# Editing a nanobody against a plasmid stabilization protein

The surface this nanobody covers is largely helical, with exposed hydrophobic side chains set among charged ones. It belongs to a plasmid stabilization protein from an Acidobacteriota bacterium. Every structure here, and the effect of every sequence change, is computed rather than measured.

Target sequence: MTRIAVRFHPEAEAEYLEALRWYRERSPMTAVRFEAEFSRSVEKIQQAPERWPRYLGDSRRFLLHQFPFEIVYQSSASLVLVLAVAHGHRRPGYWRGRV

Starting nanobody, 126 residues: EVQLVESGGGLVQPGGSLRLSCAASGRTGSINVLAWFRQAPGQEREFVAGIVKIFSVPLYADSVRGRFTNSRDNSKNTLYLQMNSLRAEDTAVYYCAAIILEDDENGLPLEPTAYWGQGTLVTVSS

Backbone model:
């Protein structure tokens, strides 16, 4: 019944909303597809937080299939904390101060 | 597998208000995106308002920001659009859209499926 809770670091939330707005201003249907894949990706992380590749430090990352974004997160028994919604051109680890 | 029924459209004078409803049924737990679109005669369908599911944050097209309020009642699987300070340019058929993204048997994402309601007409005229 209860899924593991998901929270976003405020800067990760901002990154997602900025990306969504960027796509919407260019193609509303592309933005819908981005939102759909992002939502589904978070569901996959909730279902199996330890399935996805380890990344820097204690983090893991989930790469979106159709968009150049990755979800960087940490997990515990009760929580998935999304640290970044990172475009592929960002420096690896730029988000490390958010831990 | 998802059915969407819009209601609440009608004729209203400029400056007036209407509240639209979108009742969702079927596989509603699988919906990844639920949003309002509209289409005026001779124009392409455009985004109006949505809710970012994960954050429960509403998003709006620039043309309606400050006038429209989008909200969701999860207990009734219903999305609402409160439209205030209506203008002639808001005249359109308003559609609710639900987008579902599923994986294939290998865990790769399929093409998203879009479900649309029948639409509800909003006419703003003096």
């Amino acid at each position: 019944m209860t899924r593991i809770a998901v929270r976003f670091h405020p800067e990760a939330e901002a990154e997602y909303l900025e990306a969504l707005r960027w796509y919407r201003e260019r193609s509303p249907m592309t933005a819908v597809r981005f939102e759909a894949e992002f939502s589904r990706s978070v569901e996959k992380i909730q279902q199996a937080p330890e399935r996805w590749p380890r990344y820097l430090g204690d983090s893991r990352r989930f790469l979106l299939h159709q968009f150049p974004f990755e979800i960087v997160y940490q997990s515990s028994a009760s929580l998935v904390l999304v640290l970044a919604v990172a475009h592929g051109h960002r420096r690896p680890g730029y988000w490390r101060g958010r831990v | 597998e998802v059915q969407l029924v819009e209601s609440g459209g009608g004729l209203v004078q400029p400056g007036g208000s209407l509240r639209l409803s979108c009742a969702a049924s079927g596989r509603t737990g699988s919906i990844n995106v639920l949003a309002w679109f509209r289409q005026a005669p001779g124009q392409e369908r455009e985004f109006v308002a949505g809710i970012v599911k994960i954050f429960s944050v509403p998003l709006y097209a620039d043309s309606v920001r400050g006038r429209f309020t989008n909200s969701r009642d999860n207990s009734k699987n219903t999305l609402y659009l409160q439209m205030n300070s209506l203008r002639a340019e808001d005249t359109a058929v308003y559609y609710c859209a639900a987008i579902i993204l599923e994986d294939d048997e290998n865990g790769l994402p399929l093409e998203p499926t879009a479900y649309w309601g029948q639409g509800t007409l909003v006419t703003v005229s003096s």

Numbering is sequential along each chain. Every edit is to the binder, and the starting nanobody is the first running best.

## I51S, F55Y and I99V

In CDR2, Ile51 grazes the target's Glu35, while Phe55 packs against Phe8, Glu13, Tyr16 and Leu17. Ile99, in CDR3, rests on the target's Val32. The predicted interface is worse than that of the running best, and the edits are dropped.

Tyr55 hydrogen-bonds to Glu13 but leaves Leu17, and the binder's Ile54 loses Phe8 and Phe38. Ser51 has no steady contact, and Val99 keeps Val32. The hydroxyl may disturb a hydrophobic patch, although the three edits cannot be separated.

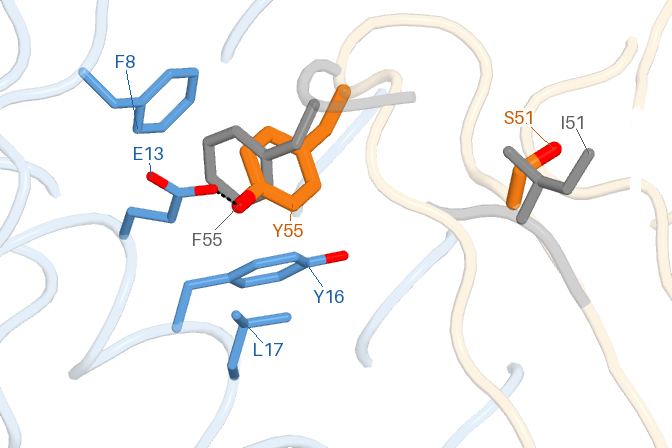
F55Y and I51S with the target's Phe8, Glu13, Tyr16 and Leu17; in close-ups, old side chains are gray, new ones orange and target residues blue. Each close-up shows one of several predicted models, with close polar atoms joined by dashes; the text goes by what most predictions agree on, which may be fewer bonds.

## L59P

Leu59, in CDR2, packs against the target's Leu20. The edit is predicted to be unfavorable for binding and is not kept.

Pro59 still meets Leu20, but the binder's Asn32 loses its hydrogen bond to Ser39, and Phe55 leaves Leu17. Proline's constrained backbone may reposition the neighboring loops.

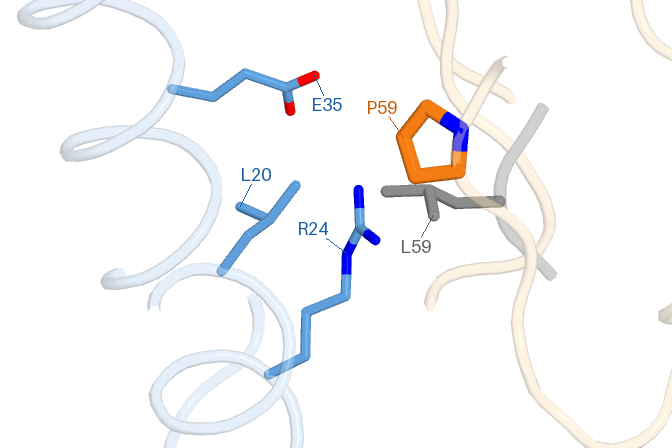
L59P with the target's Leu20, Arg24 and Glu35.

## D103Y and G107Y

In CDR3, Asp103 forms salt bridges with the target's Arg40 and Lys44, and the Gly107 backbone hydrogen-bonds to Lys44. Modelled binding moves sharply downward, so the running best stands.

The binder cannot be placed reliably, leaving no contacts to interpret. Two added rings may crowd the loop, but neither edit can be blamed alone.

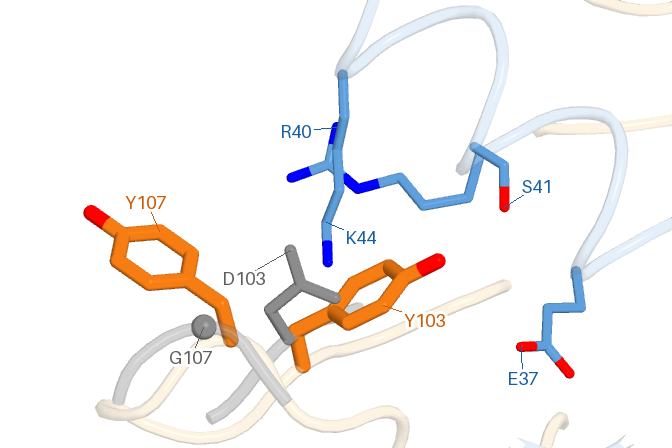
D103Y and G107Y with the target's Glu37, Arg40, Ser41 and Lys44.

## I51V and G107E

Ile51 lies at the edge of the target's Glu35, and Gly107 bonds to Lys44 through its backbone. The pair leaves predicted binding about unchanged and is not adopted.

Val51 remains marginal. Glu107 keeps the backbone bond and adds a salt bridge to the target's Arg51. An exposed charge pair may gain little over contact with water.

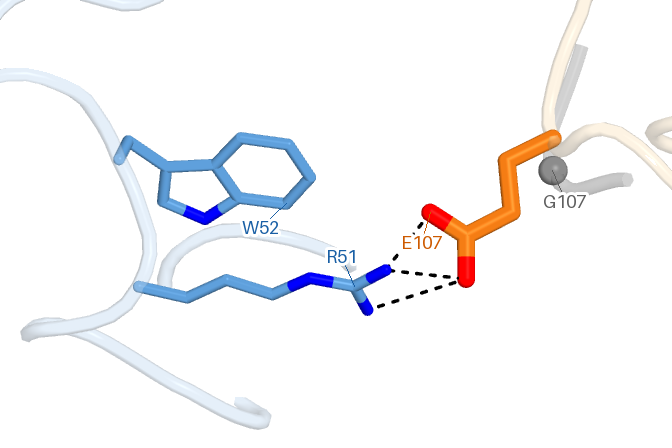
G107E with the target's Arg51 and Trp52.

## V52Y, L101Y and E111Y

Val52, in CDR2, packs against the target's Tyr16. In CDR3, Leu101 lies on Ala36, Glu37 and Arg40, and Glu111 brushes Arg33. The changes greatly decrease predicted affinity and are discarded.

No dependable binding geometry emerges. Three tyrosines may add more bulk than the interface can accommodate.

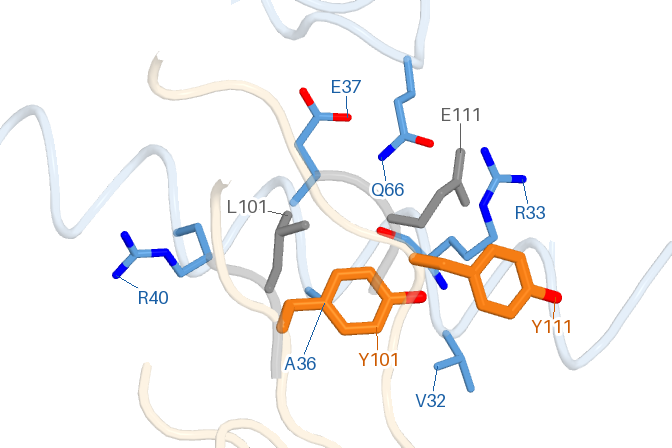
L101Y and E111Y with the target's Val32, Arg33, Ala36, Glu37, Arg40 and Gln66.

## F55G, L101W and E111K

Phe55 covers the target's patch around Phe8 and Tyr16, Leu101 spans Ala36, Glu37 and Arg40, and Glu111 sits near Arg33. The computed interface is far worse than that of the running best, which is retained.

The binder's placement is again uncertain. Removing an aromatic contact, enlarging position 101 and bringing a positive charge near Arg33 could each contribute.

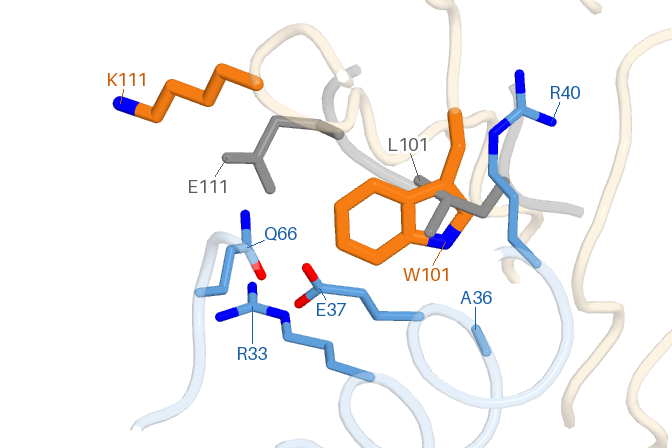
L101W and E111K with the target's Arg33, Ala36, Glu37, Arg40 and Gln66.

## L101F

This design changes only Leu101, which rests on the target's Ala36, Glu37 and Arg40. The predicted effect is roughly neutral for binding, and the edit is set aside.

The binder shifts, placing Phe101 on Glu35 and Ala36. Its Asn32 loses Ala36 and the bond to Ser39, while CDR2 gains contacts with Leu17, Leu20 and Arg21. The ring seems to be accommodated by trading one set of contacts for another.

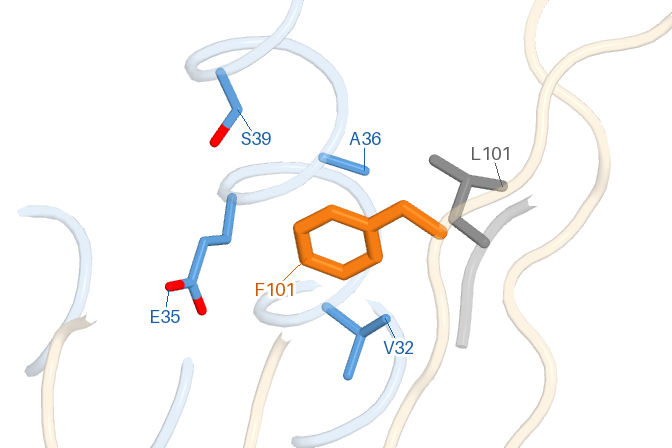
L101F with the target's Val32, Glu35, Ala36 and Ser39, the old binder laid onto the new pose.

## N32Q and P58T

Asn32, in CDR1, packs against the target's Ala36 and Ser39 and hydrogen-bonds to Ser39. Pro58, in CDR2, has no lasting target contact. Modelled binding moves upward, and this design becomes the running best.

Gln32 keeps those contacts, packs against Arg40, and adds hydrogen bonds to Glu43 and the Arg40 backbone. Its extra methylene probably brings the amide within reach of these partners. Thr58 makes no steady contact, though an indirect contribution remains possible.

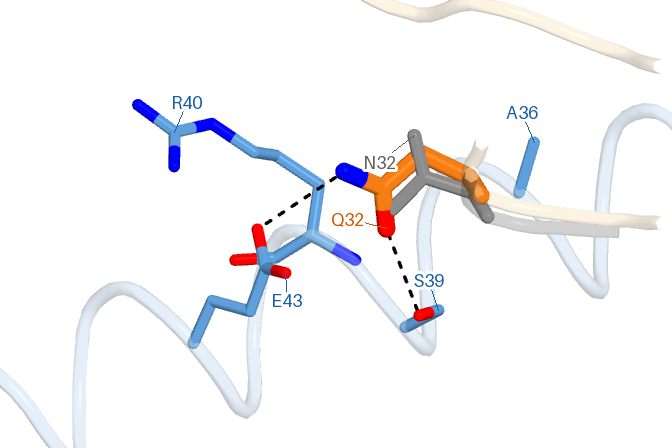
N32Q with the target's Ala36, Ser39, Arg40 and Glu43.

## L101F with Gln32 and Thr58 present

In the running best, Leu101 still packs against the target's Ala36, Glu37 and Arg40. Here the edit greatly weakens predicted binding and is rejected.

Phe101 keeps the same partners, and the binder's Glu111 gains a salt bridge to Arg33, but Gln32 loses its bond to Ser39. That bond disappears in both Phe101 designs, suggesting that the ring interferes with CDR1, at a cost that depends on the surrounding sequence.

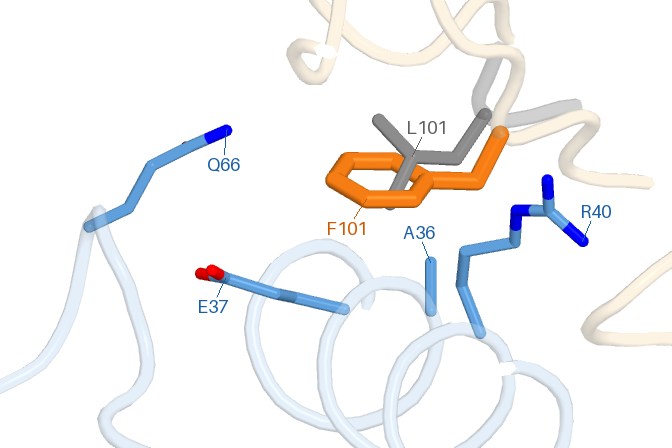
L101F with the target's Ala36, Glu37, Arg40 and Gln66.

## V57Y

Val57, in CDR2, only just reaches the target's Glu13. The change increases predicted affinity and is carried forward.

Tyr57 packs against Glu13 and hydrogen-bonds to it, although the binder's Leu59 leaves Leu20. The longer side chain probably closes a gap, offering a hydroxyl to the carboxylate.

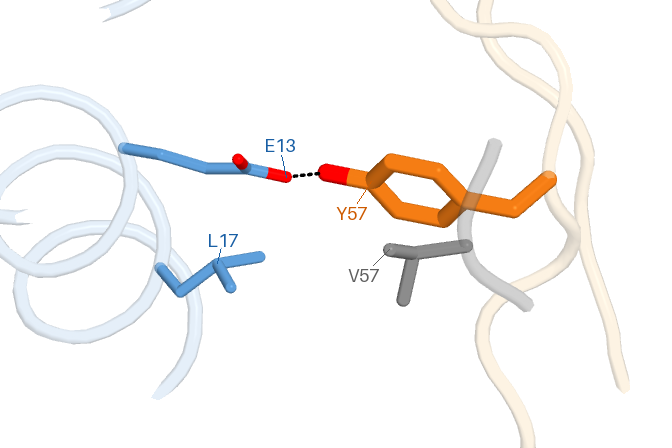
V57Y with the target's Glu13 and Leu17.

## L101V, D103Y and L110N

Within CDR3, Leu101 contacts the target's Ala36, Glu37 and Arg40, Asp103 pairs with Arg40 and Lys44, and Leu110 skims Gln66. The predicted interface is better than that of the running best, and all three edits are kept.

Val101 retains Ala36 and Arg40, Tyr103 packs against Arg40 and Lys44, and Asn110 stays peripheral. The binder's framework Phe37 gains Met29, and the Pro109 backbone bonds to Gln66, while Gly107 loses its bond to Lys44.

The loop may settle better with less bulk at 101 and a ring along the long basic side chains, but no edit is isolated. The earlier D103Y and G107Y result therefore probably reflects Tyr107 or the different context.

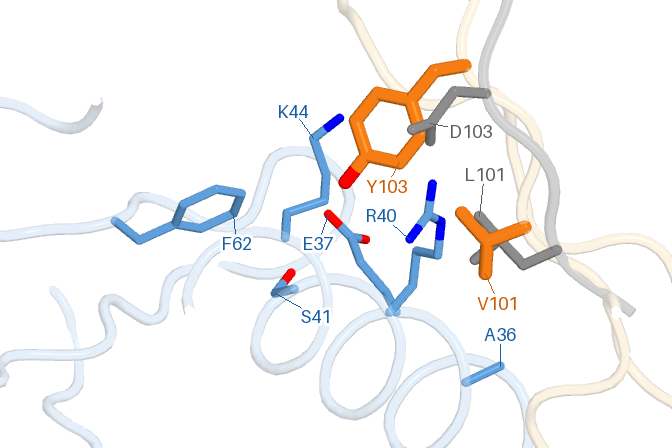
L101V and D103Y with the target's Ala36, Glu37, Arg40, Ser41, Lys44 and Phe62.

## Q32E

Gln32 packs against the target's Ala36, Ser39 and Arg40 and hydrogen-bonds to Ser39, Glu43 and the Arg40 backbone. The edit is computed to be unfavorable for binding, and glutamine stays.

The binder shifts, leaving Glu32 in faint contact with Ala36 and pulling framework Phe37 off Met29. Glutamate has glutamine's reach but lacks its hydrogen-bond donor, and Glu43 probably repels it.

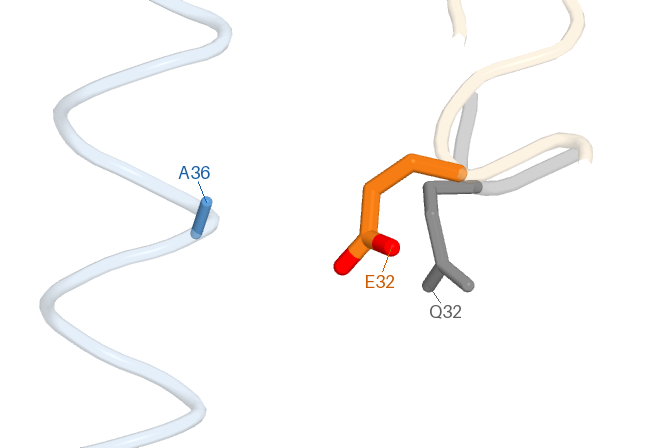
Q32E with the target's Ala36, the old binder laid onto the new pose.

## P112Q

Pro112, in CDR3, packs against the target's Arg33 and bonds to it through the backbone. Predicted binding moves downward, so proline is retained.

Gln112 also packs against Arg33 and hydrogen-bonds to that residue's backbone. These similar contacts do not explain the decline; proline may help hold the loop in shape.

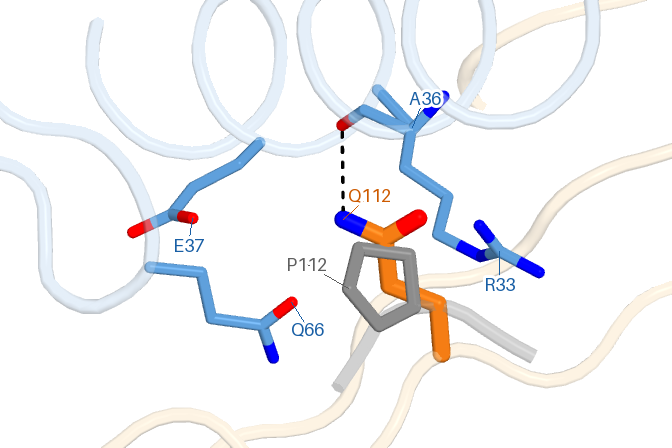
P112Q with the target's Arg33, Ala36, Glu37 and Gln66.

## Q32L

This edit replaces the Gln32 amide that bonds to the target's Ser39, Arg40 and Glu43. It greatly weakens modelled binding and is dropped.

Leu32 touches only Ala36. The binder shifts, and its Val33 loses Glu35 and Ala36. Together with Q32E, this suggests that the amide's hydrogen bonds hold CDR1 in place.

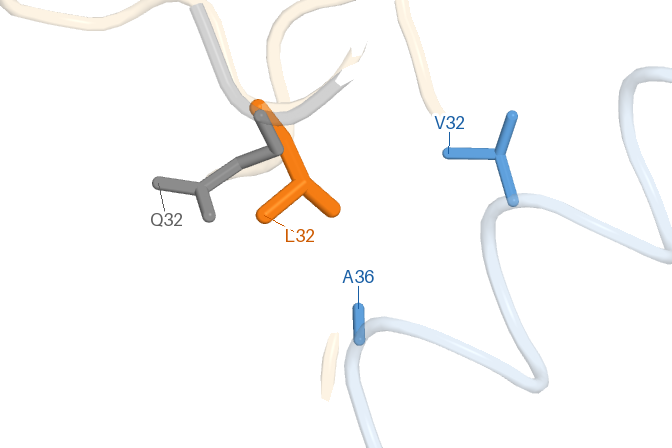
Q32L with the target's Val32 and Ala36, the old binder laid onto the new pose.

## Y57F, Y103I and P109Y

Tyr57 hydrogen-bonds to the target's Glu13, and Tyr103 packs against Arg40 and Lys44. Pro109, in CDR3, rests on His65 and bonds through its backbone to Gln66. The changes decrease predicted affinity and are not adopted.

Phe57 has no steady contact. Ile103 adds Phe62 and a backbone bond to Lys44, and Tyr109 packs against Glu37, His65 and Gln66. The bonds to Glu13 and Gln66 disappear, as does the salt bridge from the binder's Glu111 to Arg33. These polar losses may outweigh the added packing.

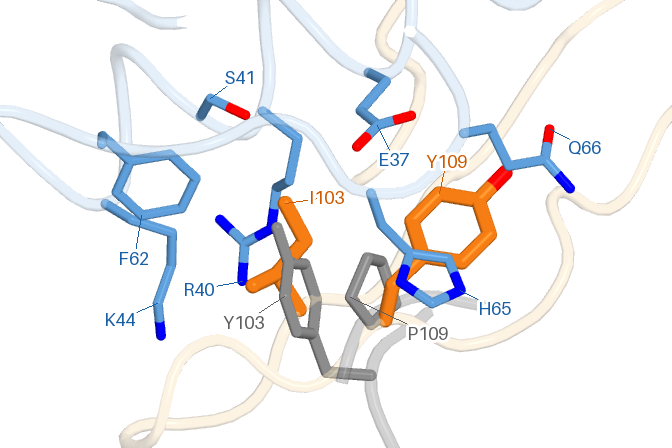
Y103I and P109Y with the target's Glu37, Arg40, Ser41, Lys44, Phe62, His65 and Gln66.

## I54L and F55Y

In CDR2, Ile54 packs against the target's Phe38, Ser39 and Val42, with a backbone bond to Ser39. Phe55 contacts Phe8, Tyr16 and Phe38. The predicted interface is far worse than that of the running best, and both edits are discarded.

Both new residues lose Phe38, and Leu54 also loses the backbone bond. This hydrophobic patch appears sensitive to shape and polarity, though neither edit is tested alone.

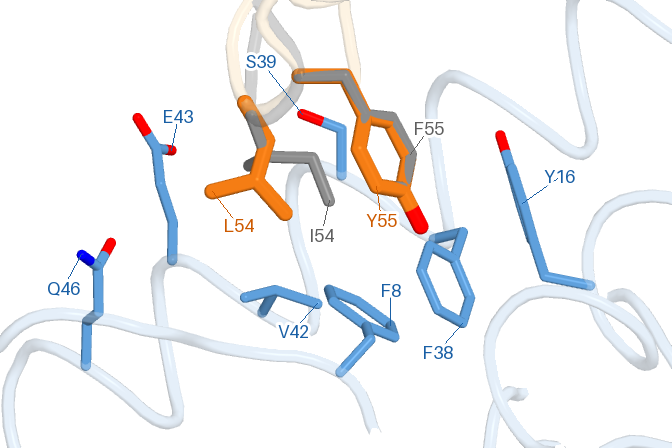
I54L and F55Y with the target's Phe8, Tyr16, Phe38, Ser39, Val42, Glu43 and Gln46.

## The resulting design

The overall best carries N32Q, V57Y, P58T, L101V, D103Y and L110N. Its interface is modelled with confidence, and its predicted binding is far better than the starting nanobody's.

Final sequence: EVQLVESGGGLVQPGGSLRLSCAASGRTGSIQVLAWFRQAPGQEREFVAGIVKIFSYTLYADSVRGRFTNSRDNSKNTLYLQMNSLRAEDTAVYYCAAIIVEYDENGLPNEPTAYWGQGTLVTVSS

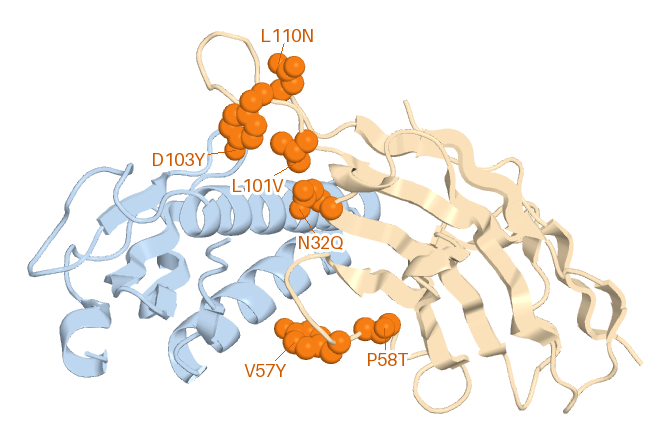
The whole final complex, with the target pale blue, the binder pale orange and the side chains that differ from the start as orange spheres.

## What the target wants from a binder

The predictions favor a neutral amide at binder position 32, long enough to bond to the target's Ser39, Arg40 and Glu43. In CDR2, they favor Ile54 and Phe55 against the hydrophobic patch of Phe8, Tyr16, Phe38 and Val42, with a tyrosine at 57 to reach Glu13.

In CDR3, the favored combination is a compact aliphatic residue at 101 over the target's Ala36 and a tyrosine at 103 along Arg40 and Lys44. Pro112 and Glu111 engage Arg33, while Pro109 meets His65 and Gln66.

The predictions disfavor glutamate or leucine at 32, proline at 59 and glutamine at 112. Aromatic rings at 101 never help, and every design that alters Phe55 fares worse, though always with other edits present. New contacts offer little predicted benefit when they displace the hydrogen bonds and packing already in place.